# Reading a Minibinder Interface, Edit by Edit

The target is a phage integrase family protein from Pseudomonadota, possibly one domain of it.

Target sequence: MTSIQPGVSPLRQRMTDDMRMRQLSPKTQANYLRIVREFARYLKRSPDTATVEDLRNYQLYLVDRGTSPISLNAAITGLKFFFDITLWKPELMSSMQPVRVPRVLPVILSPNEVRRLIAATCNSKH

Starting minibinder sequence: SMLDFLRAWFSPEKIEKALEEAAKVIPPRTPEELEEYYEKAADILEKEDEEEAEEAAEGGASNN

Predicted structure:
């Protein structure tokens, strides 16, 4: 039987097939599908109708909702897969800007790093 | 519209089932109520997607 993929549209199926062909992990596939679904829900249209301005506005929408830099970059990565690979419209992603994730610098040490430093400055342990 | 989103991502059969669940209280009467009705159907379908994704990640054997 040609599979009737329960619950999915042709567009969603195409994206799923693209991810399977590239052997993405099941967790990555679920995350990318969720990311595109959330964008499509925001848009209230099929995501293949998106414009550069729609994607710019979506990034601002995510920023305004307090999305962490890590989550924002994950969303950009999932949308980039969809637009670059499934839709073959890489020019649409020109409006989205990855954000820098702040590095944790040594000046802000974790409790374990503090303990390690203290231990390193101790004399002979015996 | 929310209906356009639903059609873009879910099959007609899934949309129909979710709309039946959303309608258990009262049918929509205004454009705002209709949009809320589709929003509730979207909530149902998204919850099902997240549950299926979790089961697939844990059990390993399920189809989508």
């Amino acid at each position: 039987m040609t599979s009737i993929q329960p619950g999915v549209s042709p567009l969603r199926q195409r994206m799923t097939d693209d991810m399977r062909m590239r052997q993405l992990s099941p967790k990555t596939q679920a995350n990318y599908l969720r990311i595109v679904r959330e964008f499509a829900r925001y848009l209230k249209r099929s995501p293949d109708t998106a414009t550069v301005e729609d994607l710019r506005n979506y990034q601002l929408y995510l920023v305004d909702r307090g999305t962490s830099p890590i989550s924002l970059n994950a969303a950009i990565t999932g949308l980039k897969f969809f637009f670059d690979i499934t839709l073959w419209k890489p020019e649409l992603m020109s409006s989205m800007q990855p954000v820098r994730v702040p590095r944790v610098l040594p000046v802000i040490l974790s409790p374990n790093e503090v303990r390690r430093l203290i231990a390193a400055t101790c004399n002979s342990k015996h | 519209s929310m209906l356009d989103f639903l059609r873009a991502w879910f099959s007609p059969e899934k949309i129909e089932k979710a709309l039946e669940e959303a309608a258990k209280v009262i049918p929509p009467r205004t454009p705002e109520e209709l949009e809320e009705y589709y929003e509730k159907a979207a909530d149902i379908l998204e919850k099902e997607d997240e549950e299926e994704a979790e089961e697939a990640a844990e059990g390993g054997a399920s189809n989508n």

Every structure and every binding effect described here is a computed prediction, not a laboratory measurement.

## F5K

This edit replaced Phe5, in the binder's first helix, with lysine. It was predicted to be very harmful, and the working design stayed as it was. Phe5 had rested against the target's Arg37, Ala40, Arg41 and Lys44, offering a broad nonpolar ring to the long side chains there. With Lys5, the modelling settled on no reliable placement of the binder, so there were no new contacts to read. A likely reason is charge: lysine brings a positive group to a patch already crowded with positive ones.

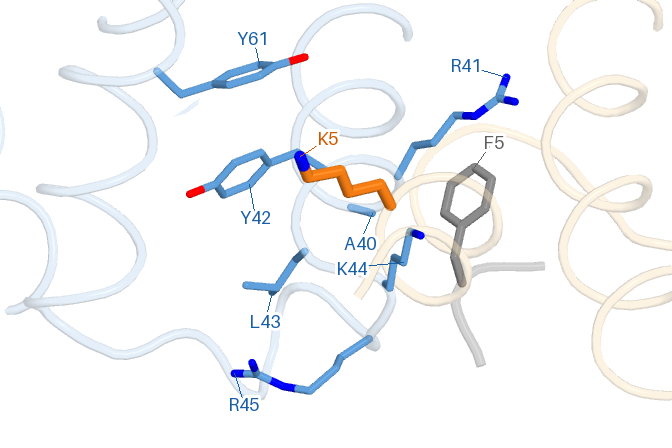
F5K, with the old side chain in gray, the new one in orange and target residues including Arg41 and Lys44 in blue; the variant is laid onto the earlier design's pose. Throughout, dashed lines are the polar contacts of just the one model drawn; the description keeps to bonds found in a majority of the models.

## S11G

Here Ser11, in the loop after the first helix, became glycine. The candidate was predicted to be very harmful and was dropped. Ser11 had lain against the target's Gly7 and shared a backbone-to-backbone hydrogen bond with it. Gly11 only grazed the target's Pro10, and the whole binder shifted. Phe5 moved onto the target's Ser46 and Pro47 but left Arg41, Met2 lost its contact with Lys44, and Ser1 lost its backbone hydrogen bond to that same lysine. Glycine has no side chain and makes a loop more flexible, which may be why the binder's position changed.

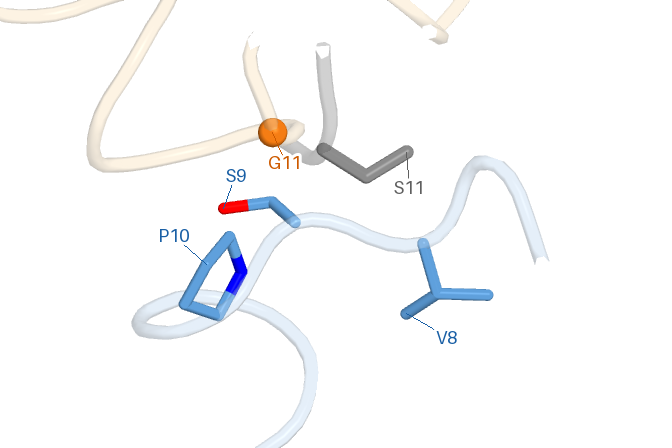
S11G near the target's Val8, Ser9 and Pro10, with the old binder laid onto the new pose.

## E46L

Glu46, in the third helix, became leucine. This was predicted to be harmful, though less severely than the candidates before it, and the working design was kept. Glu46 had both lain against the target's Arg37 and Arg41 and formed salt bridges with them. Leu46 still touched both arginines, but a nonpolar side chain cannot pair with their charge. Losing that pairing probably accounts for at least part of the decline.

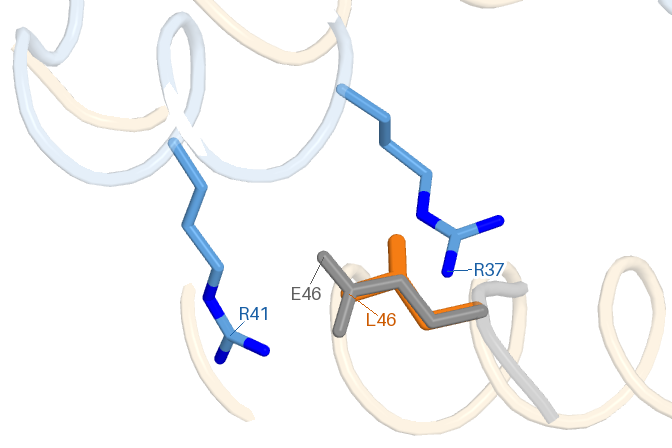
E46L beside the target's Arg37 and Arg41.

## W9Q

The next candidate exchanged Trp9, in the first helix, for glutamine. It was predicted to be very harmful and went no further. Trp9 had spread over the target's Arg12, Leu33, Val36 and Arg37, while its backbone shared a hydrogen bond with the backbone of Ser9. No trustworthy pose emerged for Gln9, so its own contacts are unknown. The simplest inference is that glutamine, smaller and polar, cannot cover the same nonpolar ground as tryptophan.

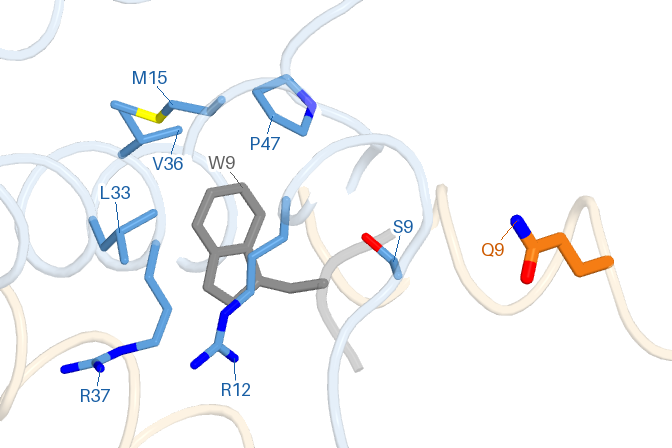
W9Q among target residues including Arg12, Leu33, Val36 and Arg37, with the variant laid onto the earlier design's pose.

## W9Y

The same position was then given tyrosine, which keeps an aromatic ring. This too was predicted to be very harmful, and Trp9 stayed. The contacts at stake were the same: the target's Arg12, Leu33, Val36 and Arg37, plus the backbone hydrogen bond with Ser9. Again the model gave no dependable placement. Since tyrosine is aromatic, a ring alone was evidently not enough; its smaller size and polar hydroxyl group may be what counted against it.

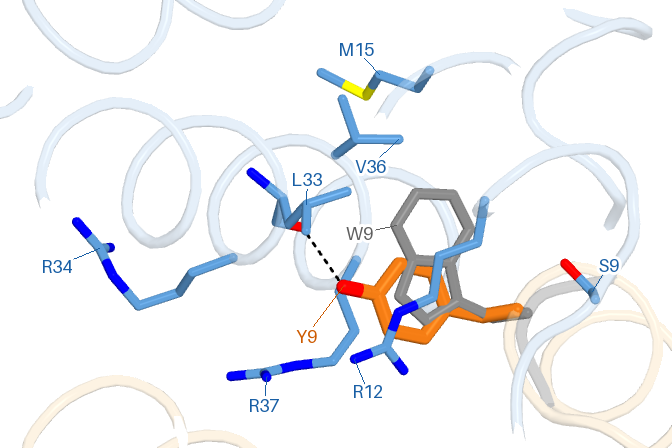
W9Y among target residues including Arg12, Leu33, Val36 and Arg37.

## E13S

Glu13, at the second helix, became serine, trading a negative charge for a small polar group. This was predicted to be helpful, and Ser13 was carried forward into the working design. Neither Glu13 nor Ser13 made a steady contact with the target, so the interface does not explain the gain. It is a useful reminder that a residue away from the contact surface can still matter to a prediction.

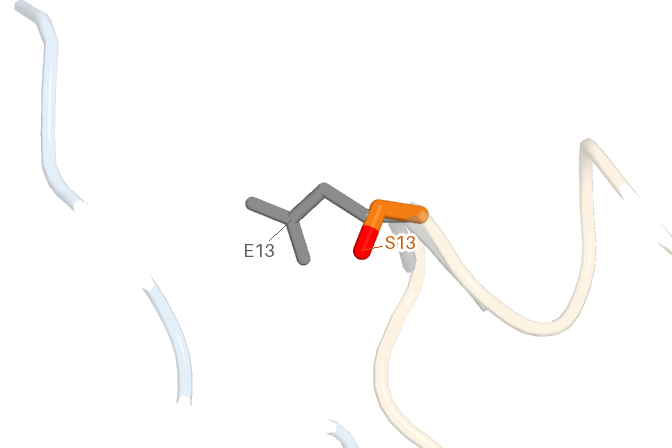
E13S, with no target residue close enough to be drawn.

## K40V

In the third helix, Lys40 became valine, a change from a long charged side chain to a compact nonpolar one. The candidate was predicted to be helpful, and Val40 joined Ser13 in the working design. As with the previous edit, there was no steady target contact before or after. The contacts therefore leave this improvement unexplained.

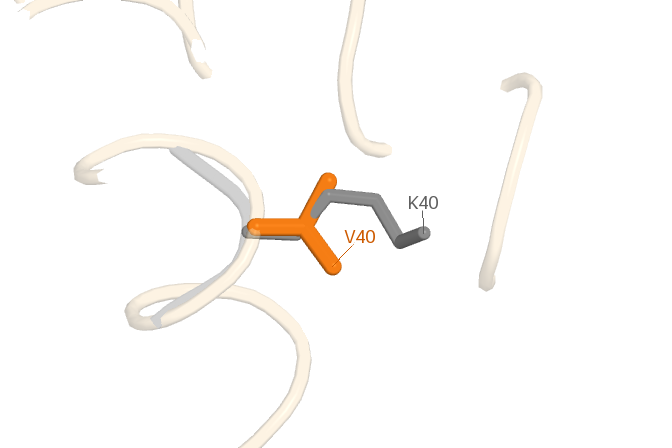
K40V, with no target residue close enough to be drawn.

## D43N

Asp43, also in the third helix, was changed to asparagine, which has a similar size but no charge. The edit was predicted to be harmless, with no clear gain, so the working design kept Asp43. The aspartate had formed a salt bridge with the target's Arg41; Asn43 replaced it with a hydrogen bond to the same arginine. That surviving polar contact may explain why so little changed.

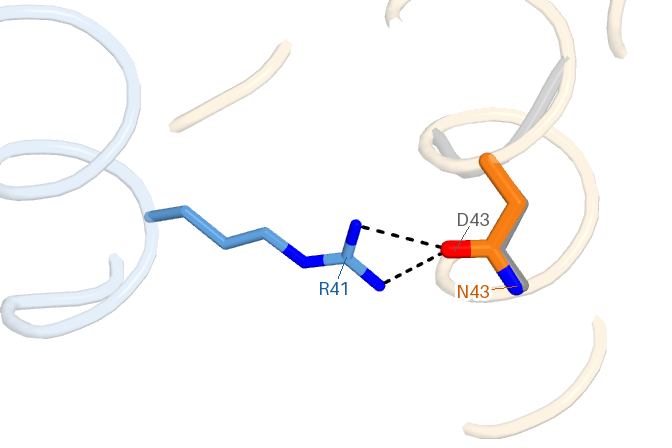
D43N facing the target's Arg41.

## R7E + F10H + E39L + D49Q

This candidate combined four edits: R7E in the first helix, F10H in the loop after it, and E39L and D49Q in the third helix. Together they were predicted to be very harmful, and none was kept.

Before the change, Arg7 brushed the target's Ser9, and Phe10 lightly touched Gly7, Val8, Ser9, Arg12 and Arg37. Glu39 formed salt bridges with Arg41 and Lys44, and its backbone also made a hydrogen bond to Arg41. Asp49 formed salt bridges with Arg12 and Arg37. The new combination gave no reliable pose. Two acidic side chains that had faced positive target residues were gone, which may have contributed, but this candidate cannot apportion blame among the four edits.

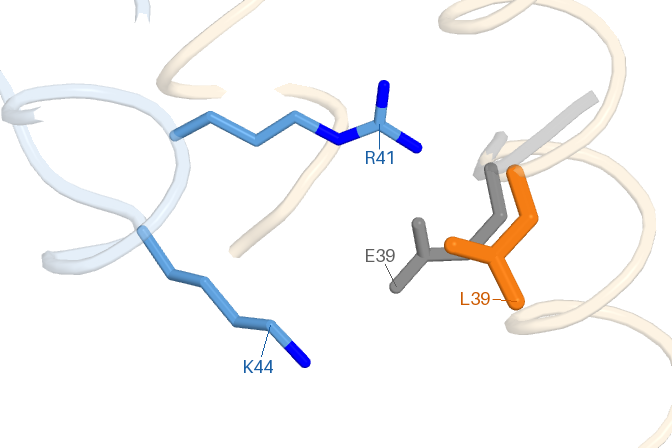
E39L, one of the four edits, near the target's Arg41 and Lys44, with the variant laid onto the earlier design's pose.

## S11Y + K14T + E39D + D49Q

Four edits came together again: S11Y in the first loop, K14T in the second helix, and E39D and D49Q in the third. The result was predicted to be very harmful, and the working design was unchanged.

Tyr11 left the target's Gly7 for Pro10, and Thr14 lost the contact that Lys14 had made with Gly7. Asp39 kept its salt bridge and backbone hydrogen bond with Arg41 but no longer paired with Lys44. Gln49 lay against Arg12 and formed a hydrogen bond to Arg37, where Asp49 had made salt bridges with both. Elsewhere, Trp9 gained contact with Leu11, while Ala8 lost its backbone hydrogen bond to Ser9. Contacts weakened in several places at once, so no single edit can be held responsible.

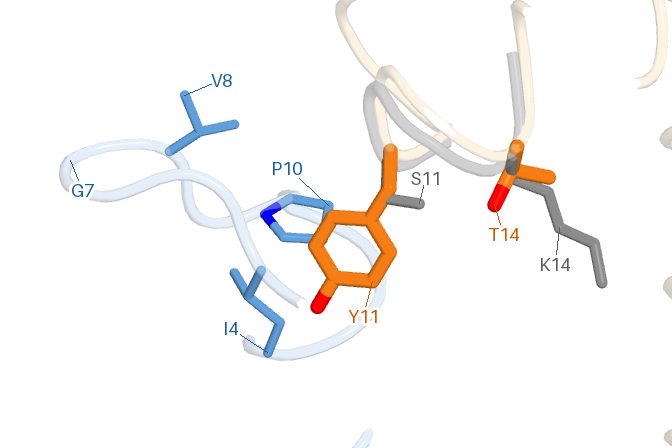
S11Y and K14T near the target's Ile4, Gly7, Val8 and Pro10.

## E46V + E48A + E50D + A57L

These four edits all lay in the third helix. As a group they were predicted to be helpful, and all four entered the working design.

Val46 kept contact with the target's Arg37 but lost Arg41 and both salt bridges made by Glu46. Position 48 had no steady target contact with either residue. Asp50 preserved the salt bridge between Glu50 and Arg37. Leu57 gained a new contact with Pro26 and Lys27, where Ala57 had touched nothing, while the backbone hydrogen bond from Glu39 to Arg41 disappeared. The added nonpolar contact at Leu57 is a plausible source of the gain, but the edits were not separated. Nor does the result show that valine at position 46 helped by itself.

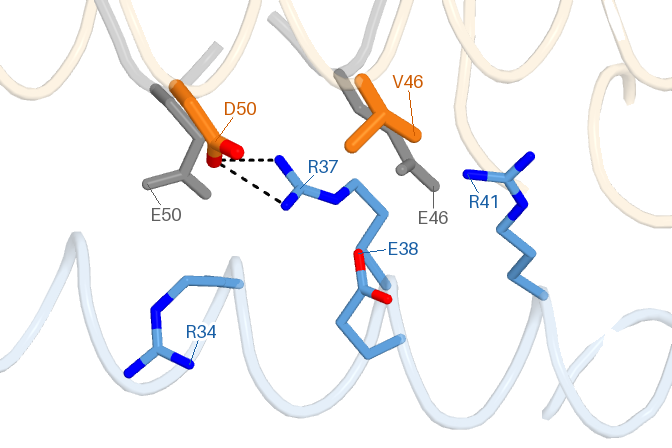
E46V and E50D near the target's Arg34, Arg37, Glu38 and Arg41.

## D4Q + F10H + S13H + D50Y

This candidate changed Asp4 in the first helix, Phe10 in the loop, Ser13 in the second helix and Asp50 in the third. It was predicted to be very harmful, and all four edits were discarded.

Asp4 had only grazed the target's Lys44, Arg45 and Ser46, and Phe10 had lightly touched Gly7, Val8, Ser9, Arg12 and Arg37. Ser13 had no steady contact, while Asp50 formed a salt bridge with Arg37. No credible pose was found for the combination. Negative charge was lost at two positions near basic target residues, a possible contributor, but the grouping hides which edit mattered most.

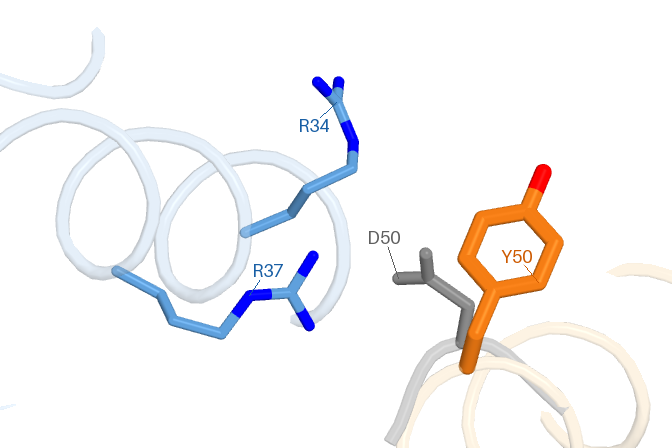
D50Y, one of the four edits, near the target's Arg34 and Arg37, with the variant laid onto the earlier design's pose.

## W9I

Trp9 was now replaced by isoleucine, which is nonpolar but has no ring. The prediction was again very harmful, and tryptophan remained. Trp9 still covered the target's Arg12, Leu33, Val36 and Arg37 and kept its backbone hydrogen bond with Ser9; Ile9 yielded no reliable placement. Glutamine, tyrosine and isoleucine differ in polarity and shape, but all are smaller than tryptophan. Lost size is the reason that fits all three.

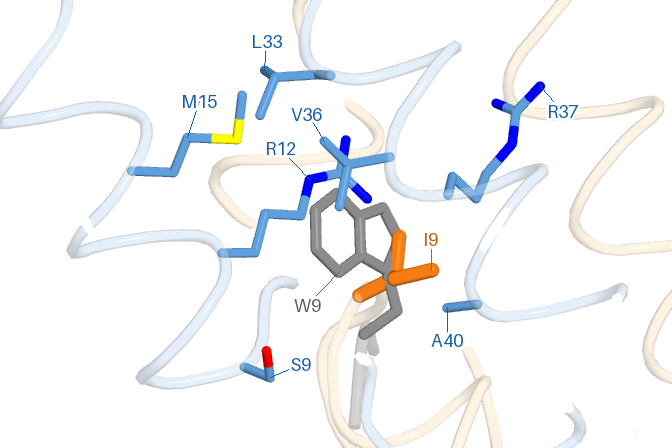
W9I among target residues including Arg12, Leu33, Val36 and Arg37, with the variant laid onto the earlier design's pose.

## S11I

Ser11 was changed to isoleucine, a larger nonpolar residue. This was predicted to be harmless, neither a clear gain nor a clear loss, and serine was retained. Ile11 kept the contact with the target's Gly7 and added Val8. In exchange, Trp9 lost its backbone hydrogen bond with Ser9, and Lys14 lost its contact with Gly7. The added nonpolar contact may have offset those losses.

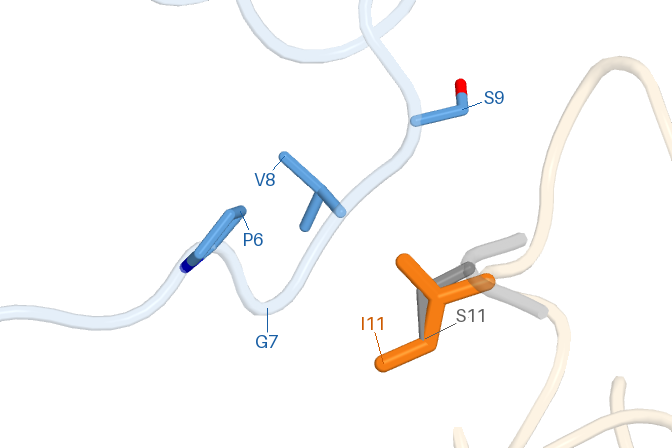
S11I near the target's Pro6, Gly7, Val8 and Ser9.

## D50Y

Asp50 became tyrosine, this time as the only edit. It was predicted to be harmless, and the working design kept the aspartate. The salt bridge with the target's Arg37 gave way to a faint touch on that same residue. Other acidic residues of the binder still paired with Arg37 or its neighbors, which may be why one fewer made little difference. This also makes D50Y alone an unlikely explanation for the failure of the earlier group that contained it.

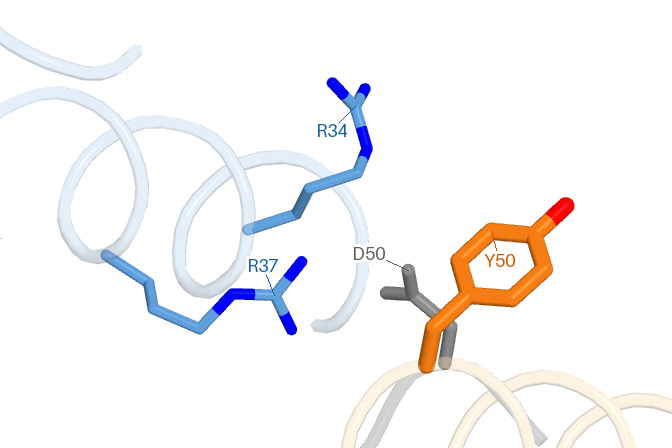
D50Y near the target's Arg34 and Arg37.

## F10H

Phe10 became histidine, also without companions. The edit was predicted to be harmful, and phenylalanine stayed. Phe10 had only light contacts with the target's Gly7, Val8, Ser9, Arg12 and Arg37; His10 retained all of them except Arg37. Histidine has a ring, but a smaller and more polar one, which may suit this spot less well. The modest change in contacts does not fully explain the result.

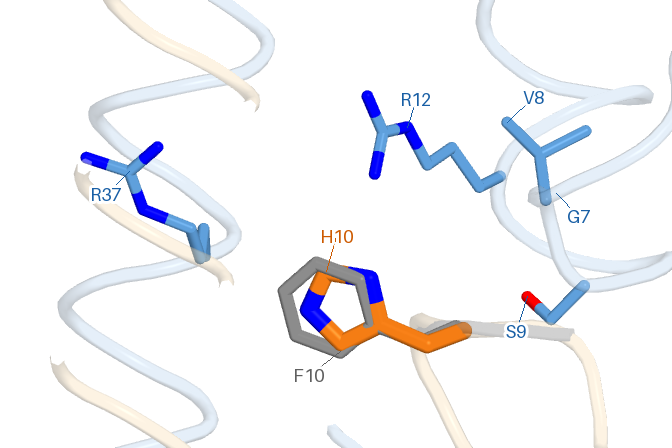
F10H near the target's Gly7, Val8, Ser9, Arg12 and Arg37.

## E35N

Glu35, early in the third helix, became asparagine. The change was predicted to be harmless, and Glu35 was kept. Its salt bridge with the target's Lys44 vanished, and Asn35 made no steady contact in its place. Glu39 still paired with Lys44, so the lost charge may have been partly covered.

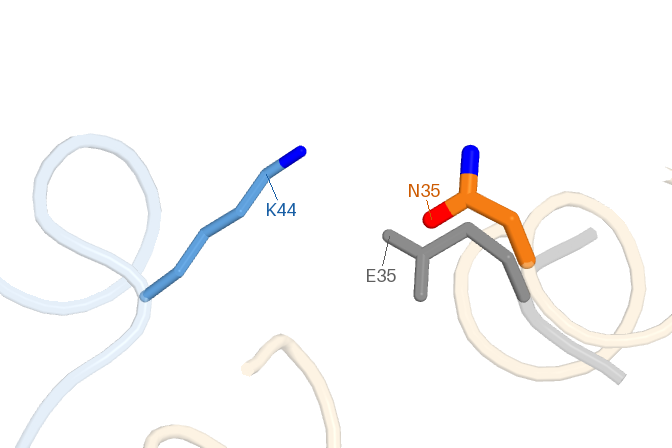
E35N near the target's Lys44.

## E39N

Glu39 then received the same kind of substitution, from acid to neutral amide. This was likewise predicted to be harmless, and the working design was left alone. Glu39 had formed salt bridges with the target's Arg41 and Lys44, whereas Asn39 merely skimmed Arg41. With Glu35 and Asp43 still available to pair with those two residues, the binder may have had charge to spare.

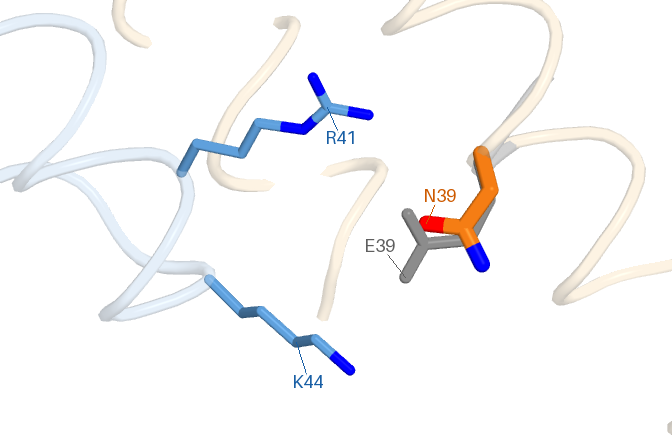
E39N near the target's Arg41 and Lys44.

## F10I

Phe10 was replaced by isoleucine, removing the aromatic ring but keeping a nonpolar side chain. It was predicted to be very harmful, and phenylalanine stayed. Ile10 retained only faint contacts with the target's Gly7 and Ser9. Trp9 shifted as well: it gained Leu11 and Pro47 but lost Leu33 and its backbone hydrogen bond with Ser9. Neither histidine nor isoleucine offers phenylalanine's large nonpolar ring, which may be what this position needs.

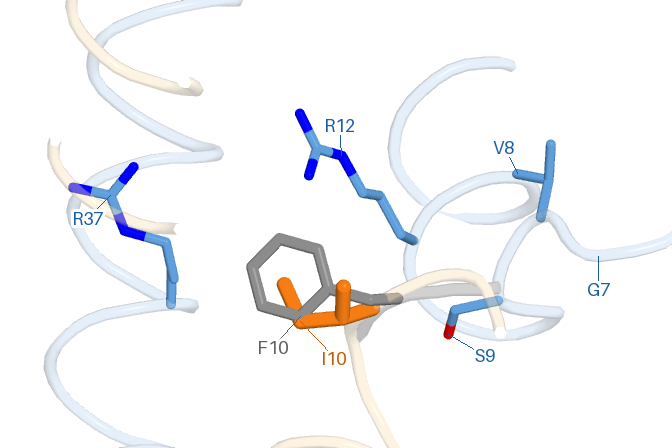
F10I near the target's Gly7, Val8, Ser9, Arg12 and Arg37.

## The best design

The best design carried E13S, K40V, E46V, E48A, E50D and A57L. It was predicted to be far better than the starting binder, with a confidently modelled interface.

Final minibinder sequence: SMLDFLRAWFSPSKIEKALEEAAKVIPPRTPEELEEYYEVAADILVKADDEEAEEALEGGASNN

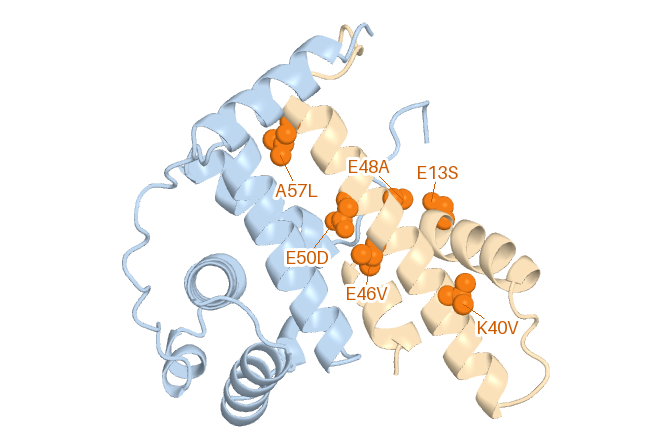
The whole final complex, with the target in pale blue, the binder in pale orange and the side chains that differ from the start as orange spheres.

## What this target wants from a binder

The predictions favor a large nonpolar anchor on the binder's first helix. Trp9 is the clearest case: it covers the target's Arg12, Leu33, Val36 and Arg37, and none of three smaller replacements was tolerated. Phe5 lies against Arg37, Ala40, Arg41 and Lys44, where lysine was strongly disfavored. Phe10 touches the target only lightly, yet both histidine and isoleucine were predicted to hurt, so a nonpolar aromatic residue is the safer choice.

At position 11, near the target's Gly7, serine and isoleucine were about equally acceptable, but glycine was not. Tyrosine there was tried only within a failed group, so its own effect is unknown.

The third helix faces a basic patch that includes the target's Arg37, Arg41 and Lys44, and acidic side chains suit it. They appear to share the work: neutral replacements at positions 35, 39, 43 and 50 were each harmless alone. That does not show that several can be removed together. Asp49, which pairs with Arg12 and Arg37, was changed only within two failed groups, so its importance remains open.

Position 46 calls for caution. Leucine was harmful alone in an earlier design, while valine belonged to a successful group. Leu57, which reaches Pro26 and Lys27, is a promising nonpolar addition from that same group, but it was never tested separately. The gains from E13S and K40V show that useful edits can also lie outside the interface, even when the contacts cannot say why.

Above all, the predictions favor avoiding a shrunken Trp9, a positive charge at position 5, glycine at position 11 and the loss of Phe10's nonpolar ring.